Client: The target is small ribosomal subunit protein bS6 from Anaplasmataceae: MPLYEFTFIAQQGLTQYELEGLVKGLSSLLTKNGAELLKYEYWGLLDFAYTIDKMNKGHYCMIYIKATPSSMDEFKRKVRLNEDVLRFLCLKKDKLPKGDSLMIQANQV

The starting nanobody, numbered sequentially, is: EVQLVESGGGLVQPGGSLTLSCAASGFTVSTRPMAWYRQAPGKKRELVAGIALLDALKYMDSVKGRFTISRDNAKNSVYLQMNSLRAEDTAVYYCATDDNDLTPGSDSGSYLWGQGTLVTVSS

Folding the sequences together gives this model.
Amino acid sequence: MPLYEFTFIAQQGLTQYELEGLVKGLSSLLTKNGAELLKYEYWGLLDFAYTIDKMNKGHYCMIYIKATPSSMDEFKRKVRLNEDVLRFLCLKKDKLPKGDSLMIQANQV
Amino acid sequence: EVQLVESGGGLVQPGGSLTLSCAASGFTVSTRPMAWYRQAPGKKRELVAGIALLDALKYMDSVKGRFTISRDNAKNSVYLQMNSLRAEDTAVYYCATDDNDLTPGSDSGSYLWGQGTLVTVSS
């Protein structure tokens, strides 16, 4: 099964609790369709370079997904209907990263 | 070959401005997170600013409002505009990205670094 990097922005008004519920709901949606969430990173409540839907911030999240192309297409279709998700980008990847992405790490030696 | 090349460092007075550039080759800057890190003598390398997919912007607290990261996809380059510079900003500045599948045999979770460019803020 192909590997995907799925980056999305959740609307700024979500509490941390509500954001966790959103991510759990997305994970459940994936497993219902035979896909698997392998990794999750929360990048923070970050400023947009440009305003989206009159908002200047959003919760940026990244997940790695193992899925067939058809399962991934169905997942994307359902995510587009979710009012709490403002934007997403899905990229096919060859490898699952072992460590934290550049966006999380504050210090390196 | 895949590489990052920083430029634009130099000596500048406190309160001054400097623009750092990072030219990428062998990959496209728009398809992955890009960041500026810095390392002062005797200190750990730290994230200064990042720009990621969907134009996510991240800044360390001490530079927020003074530094601006940007990306020029046509020039395949990333920039760091540094304003209101302080002595504490003196460091070697590195451009970086995740090296997930950029170089043959690379480990997942590795980073690709440039050579660095020195910024000195002194009277």
């Amino acid at each position: 099964m192909p590997l995907y990097e799925f980056t999305f922005i959740a609307q700024q008004g979500l509490t941390q609790y509500e954001l966790e519920g959103l991510v759990k709901g997305l994970s459940s949606l994936l497993t219902k369709n035979g896909a698997e969430l392998l990794k999750y990173e929360y990048w923070g409540l970050l400023d947009f370079a440009y305003t989206i839907d009159k908002m200047n911030k959003g919760h940026y999240c990244m997940i790695y997904i193992k899925a067939t192309p058809s399962s991934m297409d169905e997942f994307k279709r359902k995510v587009r209907l979710n009012e709490d998700v403002l934007r997403f980008l899905c990229l096919k990847k060859d490898k699952l990263p072992k460590g934290d992405s550049l966006m999380i790490q504050a210090n390196q030696v | 070959e895949v590489q990052l090349v920083e430029s634009g460092g130099g000596l500048v007075q406190p309160g001054g401005s400097l623009t750092l550039s990072c030219a990428a080759s062998g990959f496209t800057v728009s398809t992955r997170p890009m960041a500026w890190y810095r390392q002062a003598p005797g200190k750990k390398r730290e994230l200064v600013a990042g720009i990621a997919l969907l134009d996510a912007l991240k800044y360390m607290d001490s530079v927020k409002g003074r530094f601006t990261i940007s990306r020029d996809n046509a020039k395949n380059s990333v920039y760091l505009q540094m304003n209101s510079l302080r002595a504490e900003d003196t460091a070697v500045y590195y451009c970086a990205t995740d090296d997930n599948d950029l170089t043959p045999g690379s480990d997942s979770g590795s980073y690709l670094w440039g050579q660095g460019t020195l910024v000195t803020v002194s009277s």

Consultant: Every structure and change in binding here is predicted, not measured.

Client: In the binder's CDR3, S108 hydrogen-bonds to target L96, and Y111 to target D100 and Q105. Does S108->A with Y111->F improve, impair or maintain binding?

Consultant: Likely maintains it, so the parent stays. Those bonds vanish, suggesting they are dispensable, while A108 rests on target P97 and K98, and F111 on target L102.

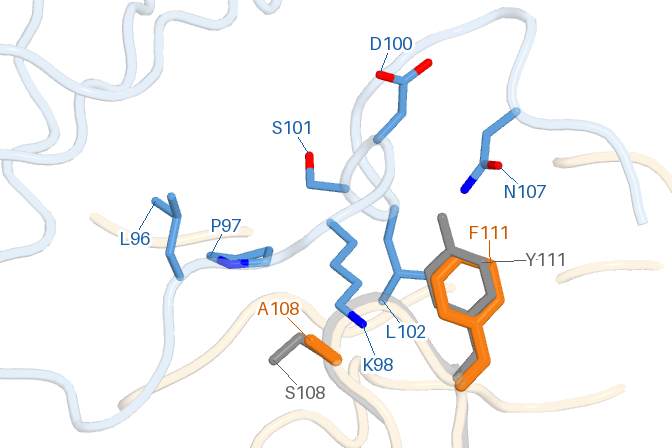
S108->A and Y111->F near target P97 and L102, with old side chains gray, new ones orange and target residues blue. Each close-up shows one of several predicted models, with close polar atoms joined by dashes; the description keeps to bonds found in a majority of the models.

Client: Binder K58 bonds to the target backbone at W43 and M103, and binder D98 at L102. Would K58->W with D98->S bind weaker or stronger?

Consultant: Far weaker, the prediction says, with no reliable placement. Lost hydrogen bonds or tryptophan's bulk could be responsible.

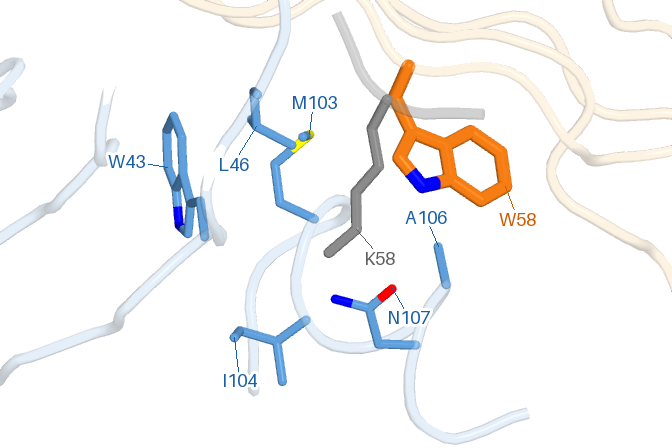
K58->W near target W43 and M103.

Client: Binder N100 and S108 bond to the target backbone at K95 and L96. With N100->K and S108->W, which way would binding move?

Consultant: Downward, most likely. The modelled mutant finds no convincing fit, perhaps because these larger side chains crowd the target loop.

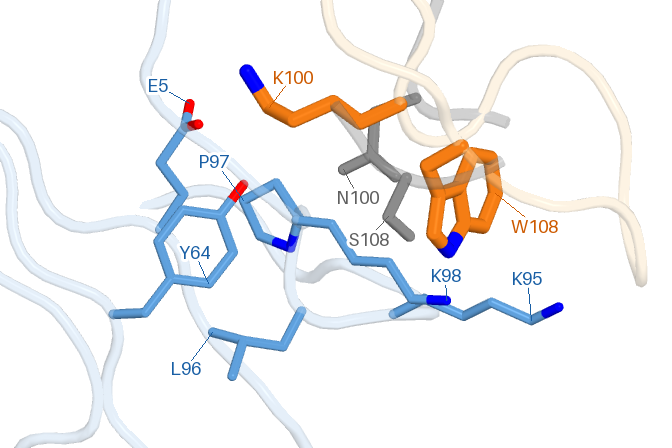
N100->K and S108->W near target K95 and P97.

Client: Binder D55 grazes the target around A49, and G105 has no lasting contact. Good or bad for binding: D55->G with G105->S?

Consultant: Neither, as predicted. Binder G55 and L57 gain backbone bonds to target A49 and D47, possibly offset by K58 losing its bond to target W43.

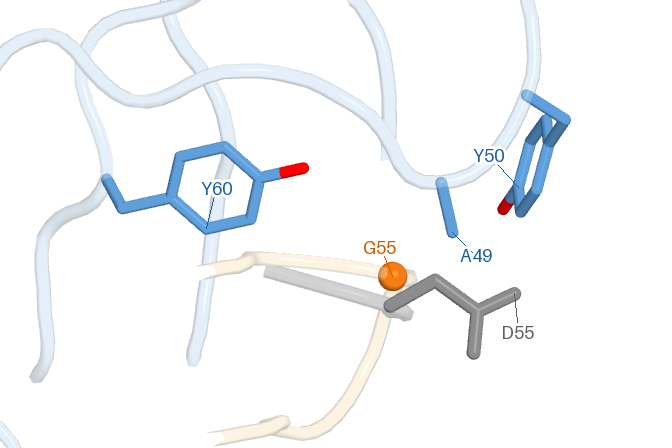
D55->G near target A49 and Y50.

Client: Binder L53 lies against target L89 and L91, and Y111 against target L102 and Q105. Tell me what L53->Y with Y111->M does to affinity.

Consultant: Leaves predicted affinity about unchanged. M111 keeps target L102. Y53 picks up target I9 and Y60 as binder L54 loses them, which looks like an even trade.

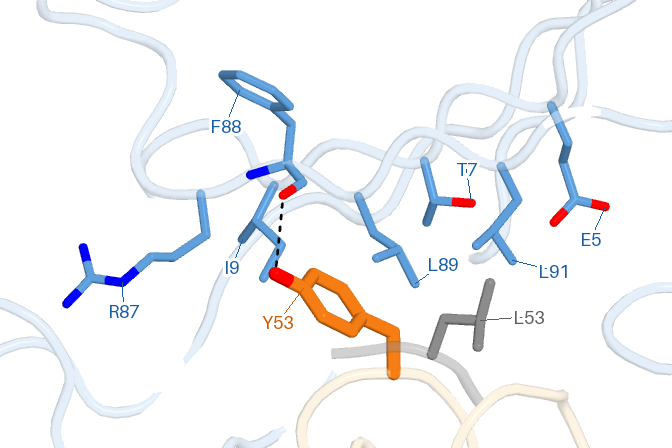
L53->Y near target I9, F88 and L89.

Client: Binder L57 brushes target L46 and D47. Would L57->V, with Y111->T removing the ring beside target L102, tighten or loosen the grip?

Consultant: Neither, by prediction. V57 gains a backbone bond to target D47, while T111 hardly reaches target L102. The ring seems optional in this parent.

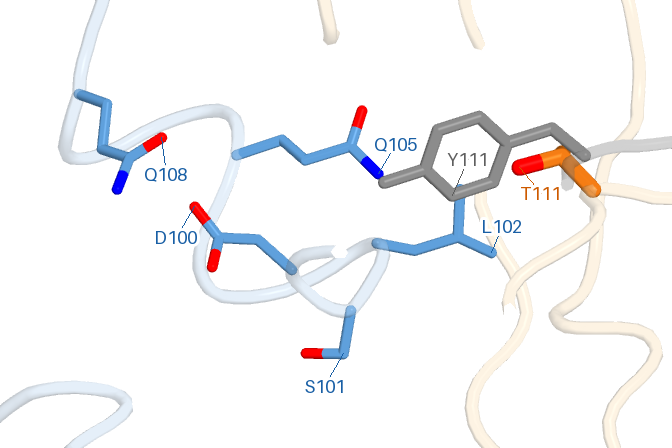
Y111->T near target L102 and Q105.

Client: Binder N100, S108 and Y111 bond to the target's K95–Q105 stretch, which G109 skims. What is your estimate for N100->D, S108->E, G109->P and Y111->F?

Consultant: Binding is expected to hold level. Binder D100 still bonds to target K95, P109 meets target G99, F111 keeps target L102, and E108 loses contact. Gains and losses may cancel.

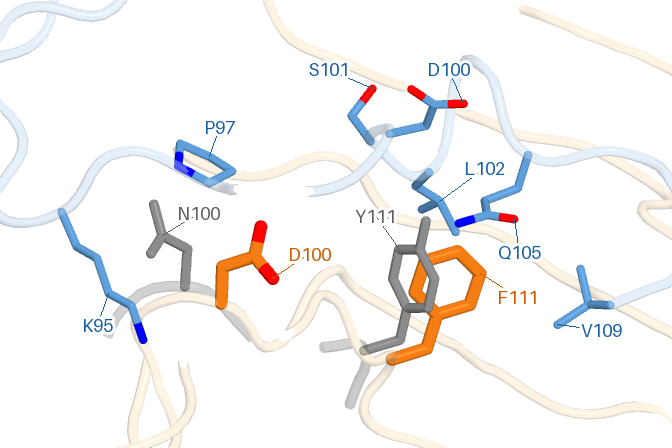
N100->D and Y111->F near target K95 and L102.

Client: Binder S30 has no regular partner, while N100 touches target K95 and P97. Is S30->G with N100->L weaker or stronger?

Consultant: Stronger in the prediction, so this becomes the parent. Neither new residue holds on to the target, so the contacts don't explain the gain.

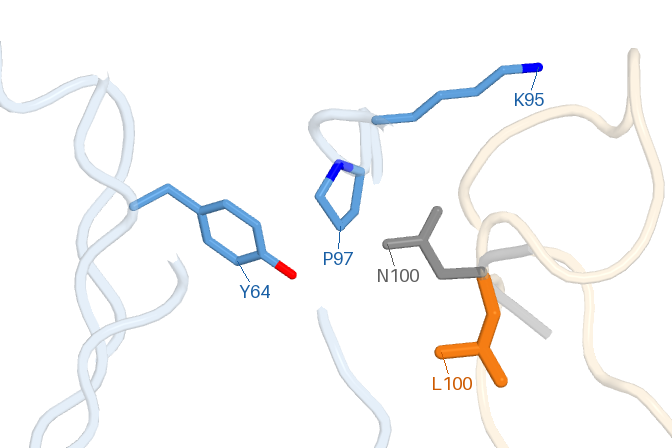
N100->L near target K95 and P97.

Client: Binder A52 and K58 touch target W43 and M103, D98 bonds to target L102, and G105 grazes target K95. Where would A52->L, K58->L, D98->F and G105->D take binding?

Consultant: Sharply downward, with no dependable complex predicted. Crowding at 52 or lost polar bonds at 58 and 98 are plausible causes, but cannot be separated.

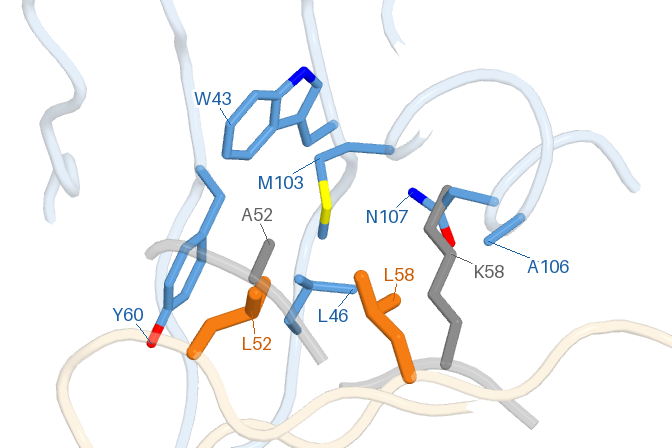
A52->L and K58->L near target W43 and M103.

Client: Binder L100 has no steady partner, and G105 only skims target K95. Good or bad: L100->D with G105->S?

Consultant: Bad for predicted binding. Binder D100 gains target K95 and P97, S105 sits free, and binder P33 loses target M103. The contacts offer no clear reason.

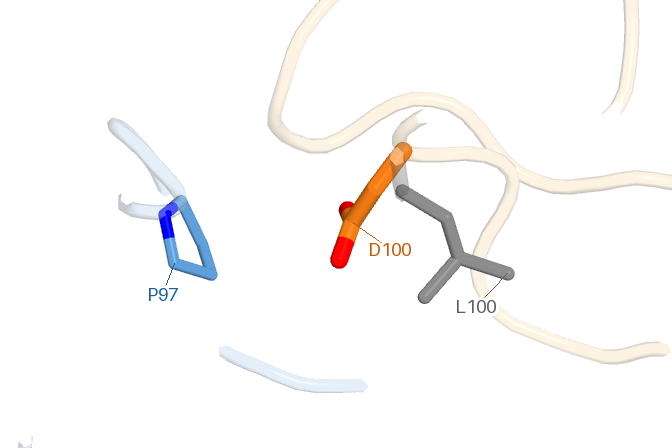
L100->D near target P97.

Client: Binder D101 touches target D94 and K95, and S108 touches target P97 and K98. What does D101->G with S108->A do to affinity?

Consultant: Lowers it greatly, as computed. G101 disengages, A108 keeps target K98, and binder D98 loses target L102. Since S108->A was tolerated earlier, losing the aspartate is the likelier cause.

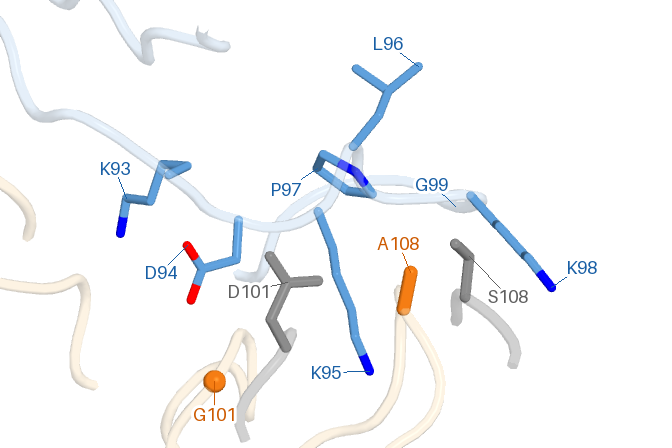
D101->G and S108->A near target D94, K95 and K98.

Client: Binder R32 sits near the similarly positive target K93, L100 is free, G105 grazes target K95, and S108 bonds to target K98. Would R32->Y, L100->H, G105->S and S108->E tighten or loosen the grip?

Consultant: Tighten it, by prediction, and this mutant becomes the parent. H100 lies on target K95 and P97, and E108 on target K98. Framework residues Y37, R45 and L47 gain contacts with the target's tail at N107 and V109. Relieving repulsion near the target's lysines may help, though no single mutation can be credited.

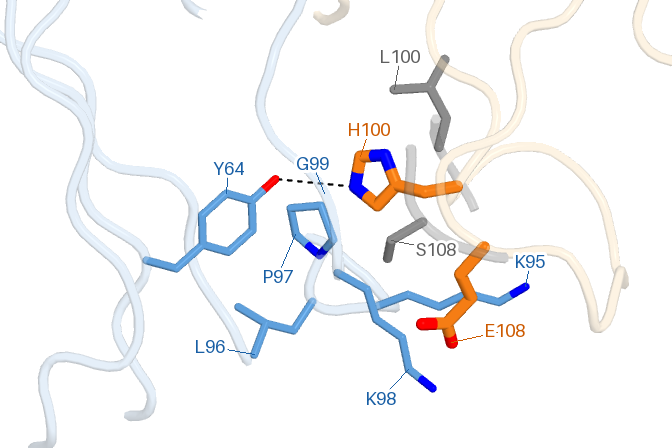
L100->H and S108->E near target K95, P97 and K98.

Client: Binder D101 now bonds to the backbone of target D94 and K95, and T103 bonds to target K95. Does D101->W with T103->Y improve, impair or maintain binding?

Consultant: Likely impairs it severely. The modelled binder shifts, W101 just brushes target L102, Y103 meets target P97, and framework contacts with target V109 are lost. The aspartate may have anchored CDR3.

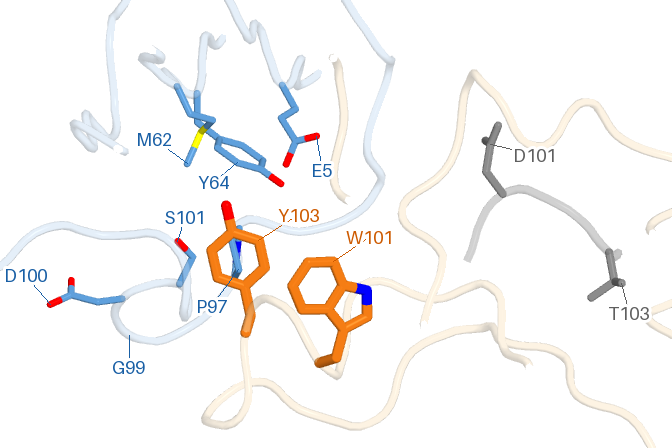
D101->W and T103->Y near target P97 and S101, with the old binder laid onto the new pose.

Client: Binder L54 nestles against target T7, F8, I9, F88 and L89. Is L54->Y, with D101->N beside target D94 and K95, weaker or stronger?

Consultant: Much weaker, as modelled. The binder shifts, Y54 meets target I9, I52 and R87, and N101 keeps only target K93. Tyrosine may fit the patch poorly, and position 101 may need its charge.

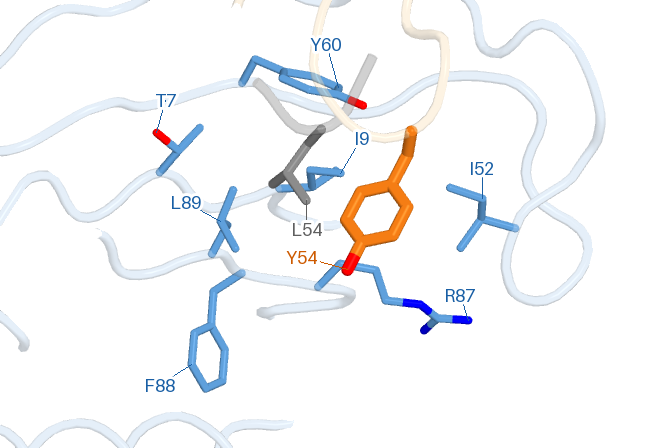
L54->Y near target I9, I52 and R87.

Client: Binder H100 rests on target K95 and P97, and D101 on target K93 and D94. Which way would H100->L with D101->K move binding?

Consultant: Steeply downward, with no trustworthy arrangement predicted. Leucine served at 100 before, so I suspect the new positive charge among target lysines.

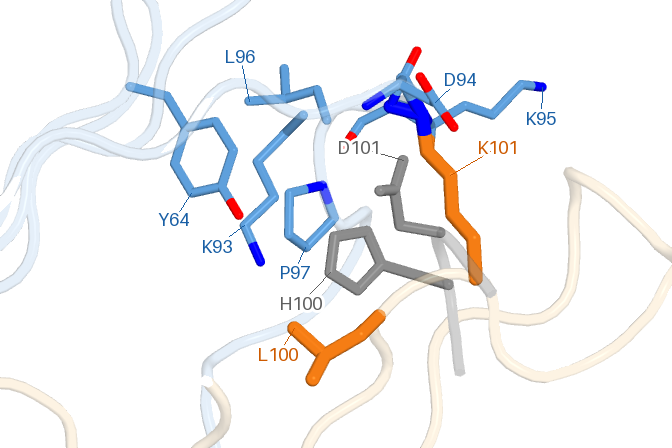
H100->L and D101->K near target K93 and K95.

Client: Binder H100 has those same contacts, and Y111 bonds to target Q105. Good or bad: H100->D with Y111->F?

Consultant: Very good for predicted binding, making this the parent. Binder D100 bonds to target K95 and K98, F111 meets target V109, and D101 gains a salt bridge to target K93. An acidic loop plausibly suits these lysines. Yet both mutations appeared earlier without benefit, so the gain seems to depend on the surrounding residues.

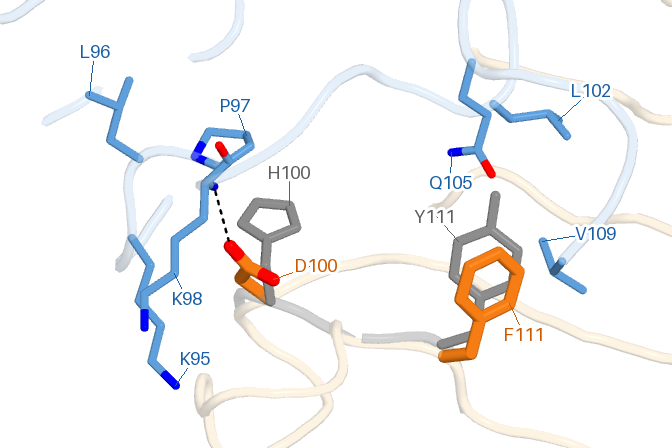
H100->D and Y111->F near target K95, K98 and V109.

Client: Binder L54 covers the target's I9 patch, including Y60, and S105 touches target K98. What does L54->I with S105->M do to affinity?

Consultant: Lowers predicted affinity greatly. I54 trades target Y60 for R87, M105 loses contact, and F111 leaves target V109. Either altered branching or methionine's length could be at fault.

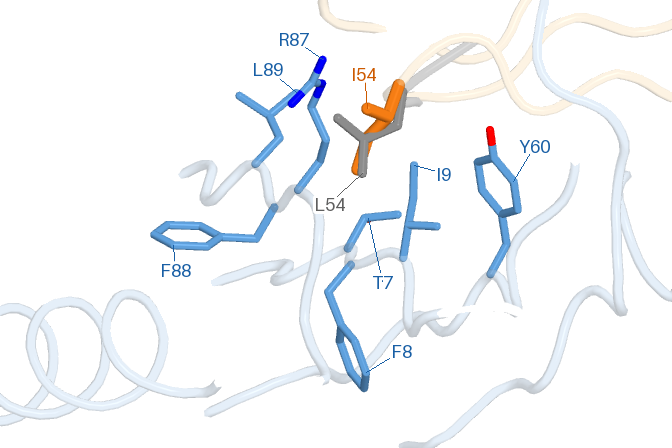
L54->I near target I9, Y60 and R87.

Client: Binder Y32 hardly reaches target K93, while D101 forms a salt bridge with it. Would Y32->V with D101->F tighten or loosen the grip?

Consultant: Loosen it drastically, by prediction, leaving no well-defined complex. Phenylalanine cannot replace the aspartate's salt bridge or hydrogen bonds, which probably matters most.

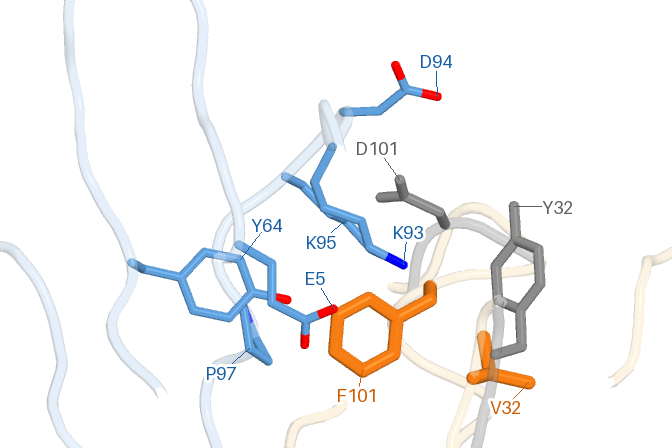
Y32->V and D101->F near target K93, D94 and K95.

Client: Which design comes out best?

Consultant: The one carrying S30->G, R32->Y, N100->D, G105->S, S108->E and Y111->F, predicted to bind far better than the start: EVQLVESGGGLVQPGGSLTLSCAASGFTVGTYPMAWYRQAPGKKRELVAGIALLDALKYMDSVKGRFTISRDNAKNSVYLQMNSLRAEDTAVYYCATDDDDLTPSSDEGSFLWGQGTLVTVSS

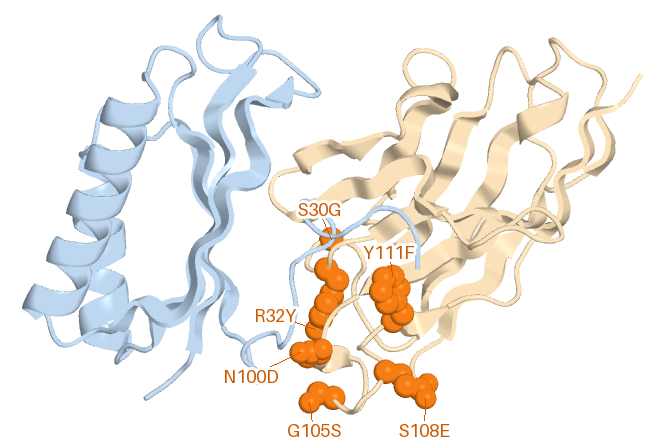
The final complex, with the target pale blue, the binder pale orange and side chains that differ from the start as orange spheres.

Client: What does this target want from a binder?

Consultant: The predictions favor an acidic CDR3 facing target K93, K95 and K98. Binder D99 and D101 form salt bridges, and D100 adds hydrogen bonds, though its value depends on context. Every mutant replacing D101 fares far worse, albeit always alongside another mutation.

They also favor a compact, nonpolar CDR2, with L53 and L54 on the target strands around T7 and L89, and A52 and A56 against target W43 and M103. The target's tail takes hydrogen bonds from binder K58 and D98 and from the backbone of R45 and L47, while binder aromatics Y37, F111 and W113 gather around target V109.

The predictions argue against replacing D101, reshaping L54, or exchanging K58 and D98 for large hydrophobic residues. Positions 108 and 111 are more forgiving, and extra contacts alone do not ensure better predicted binding.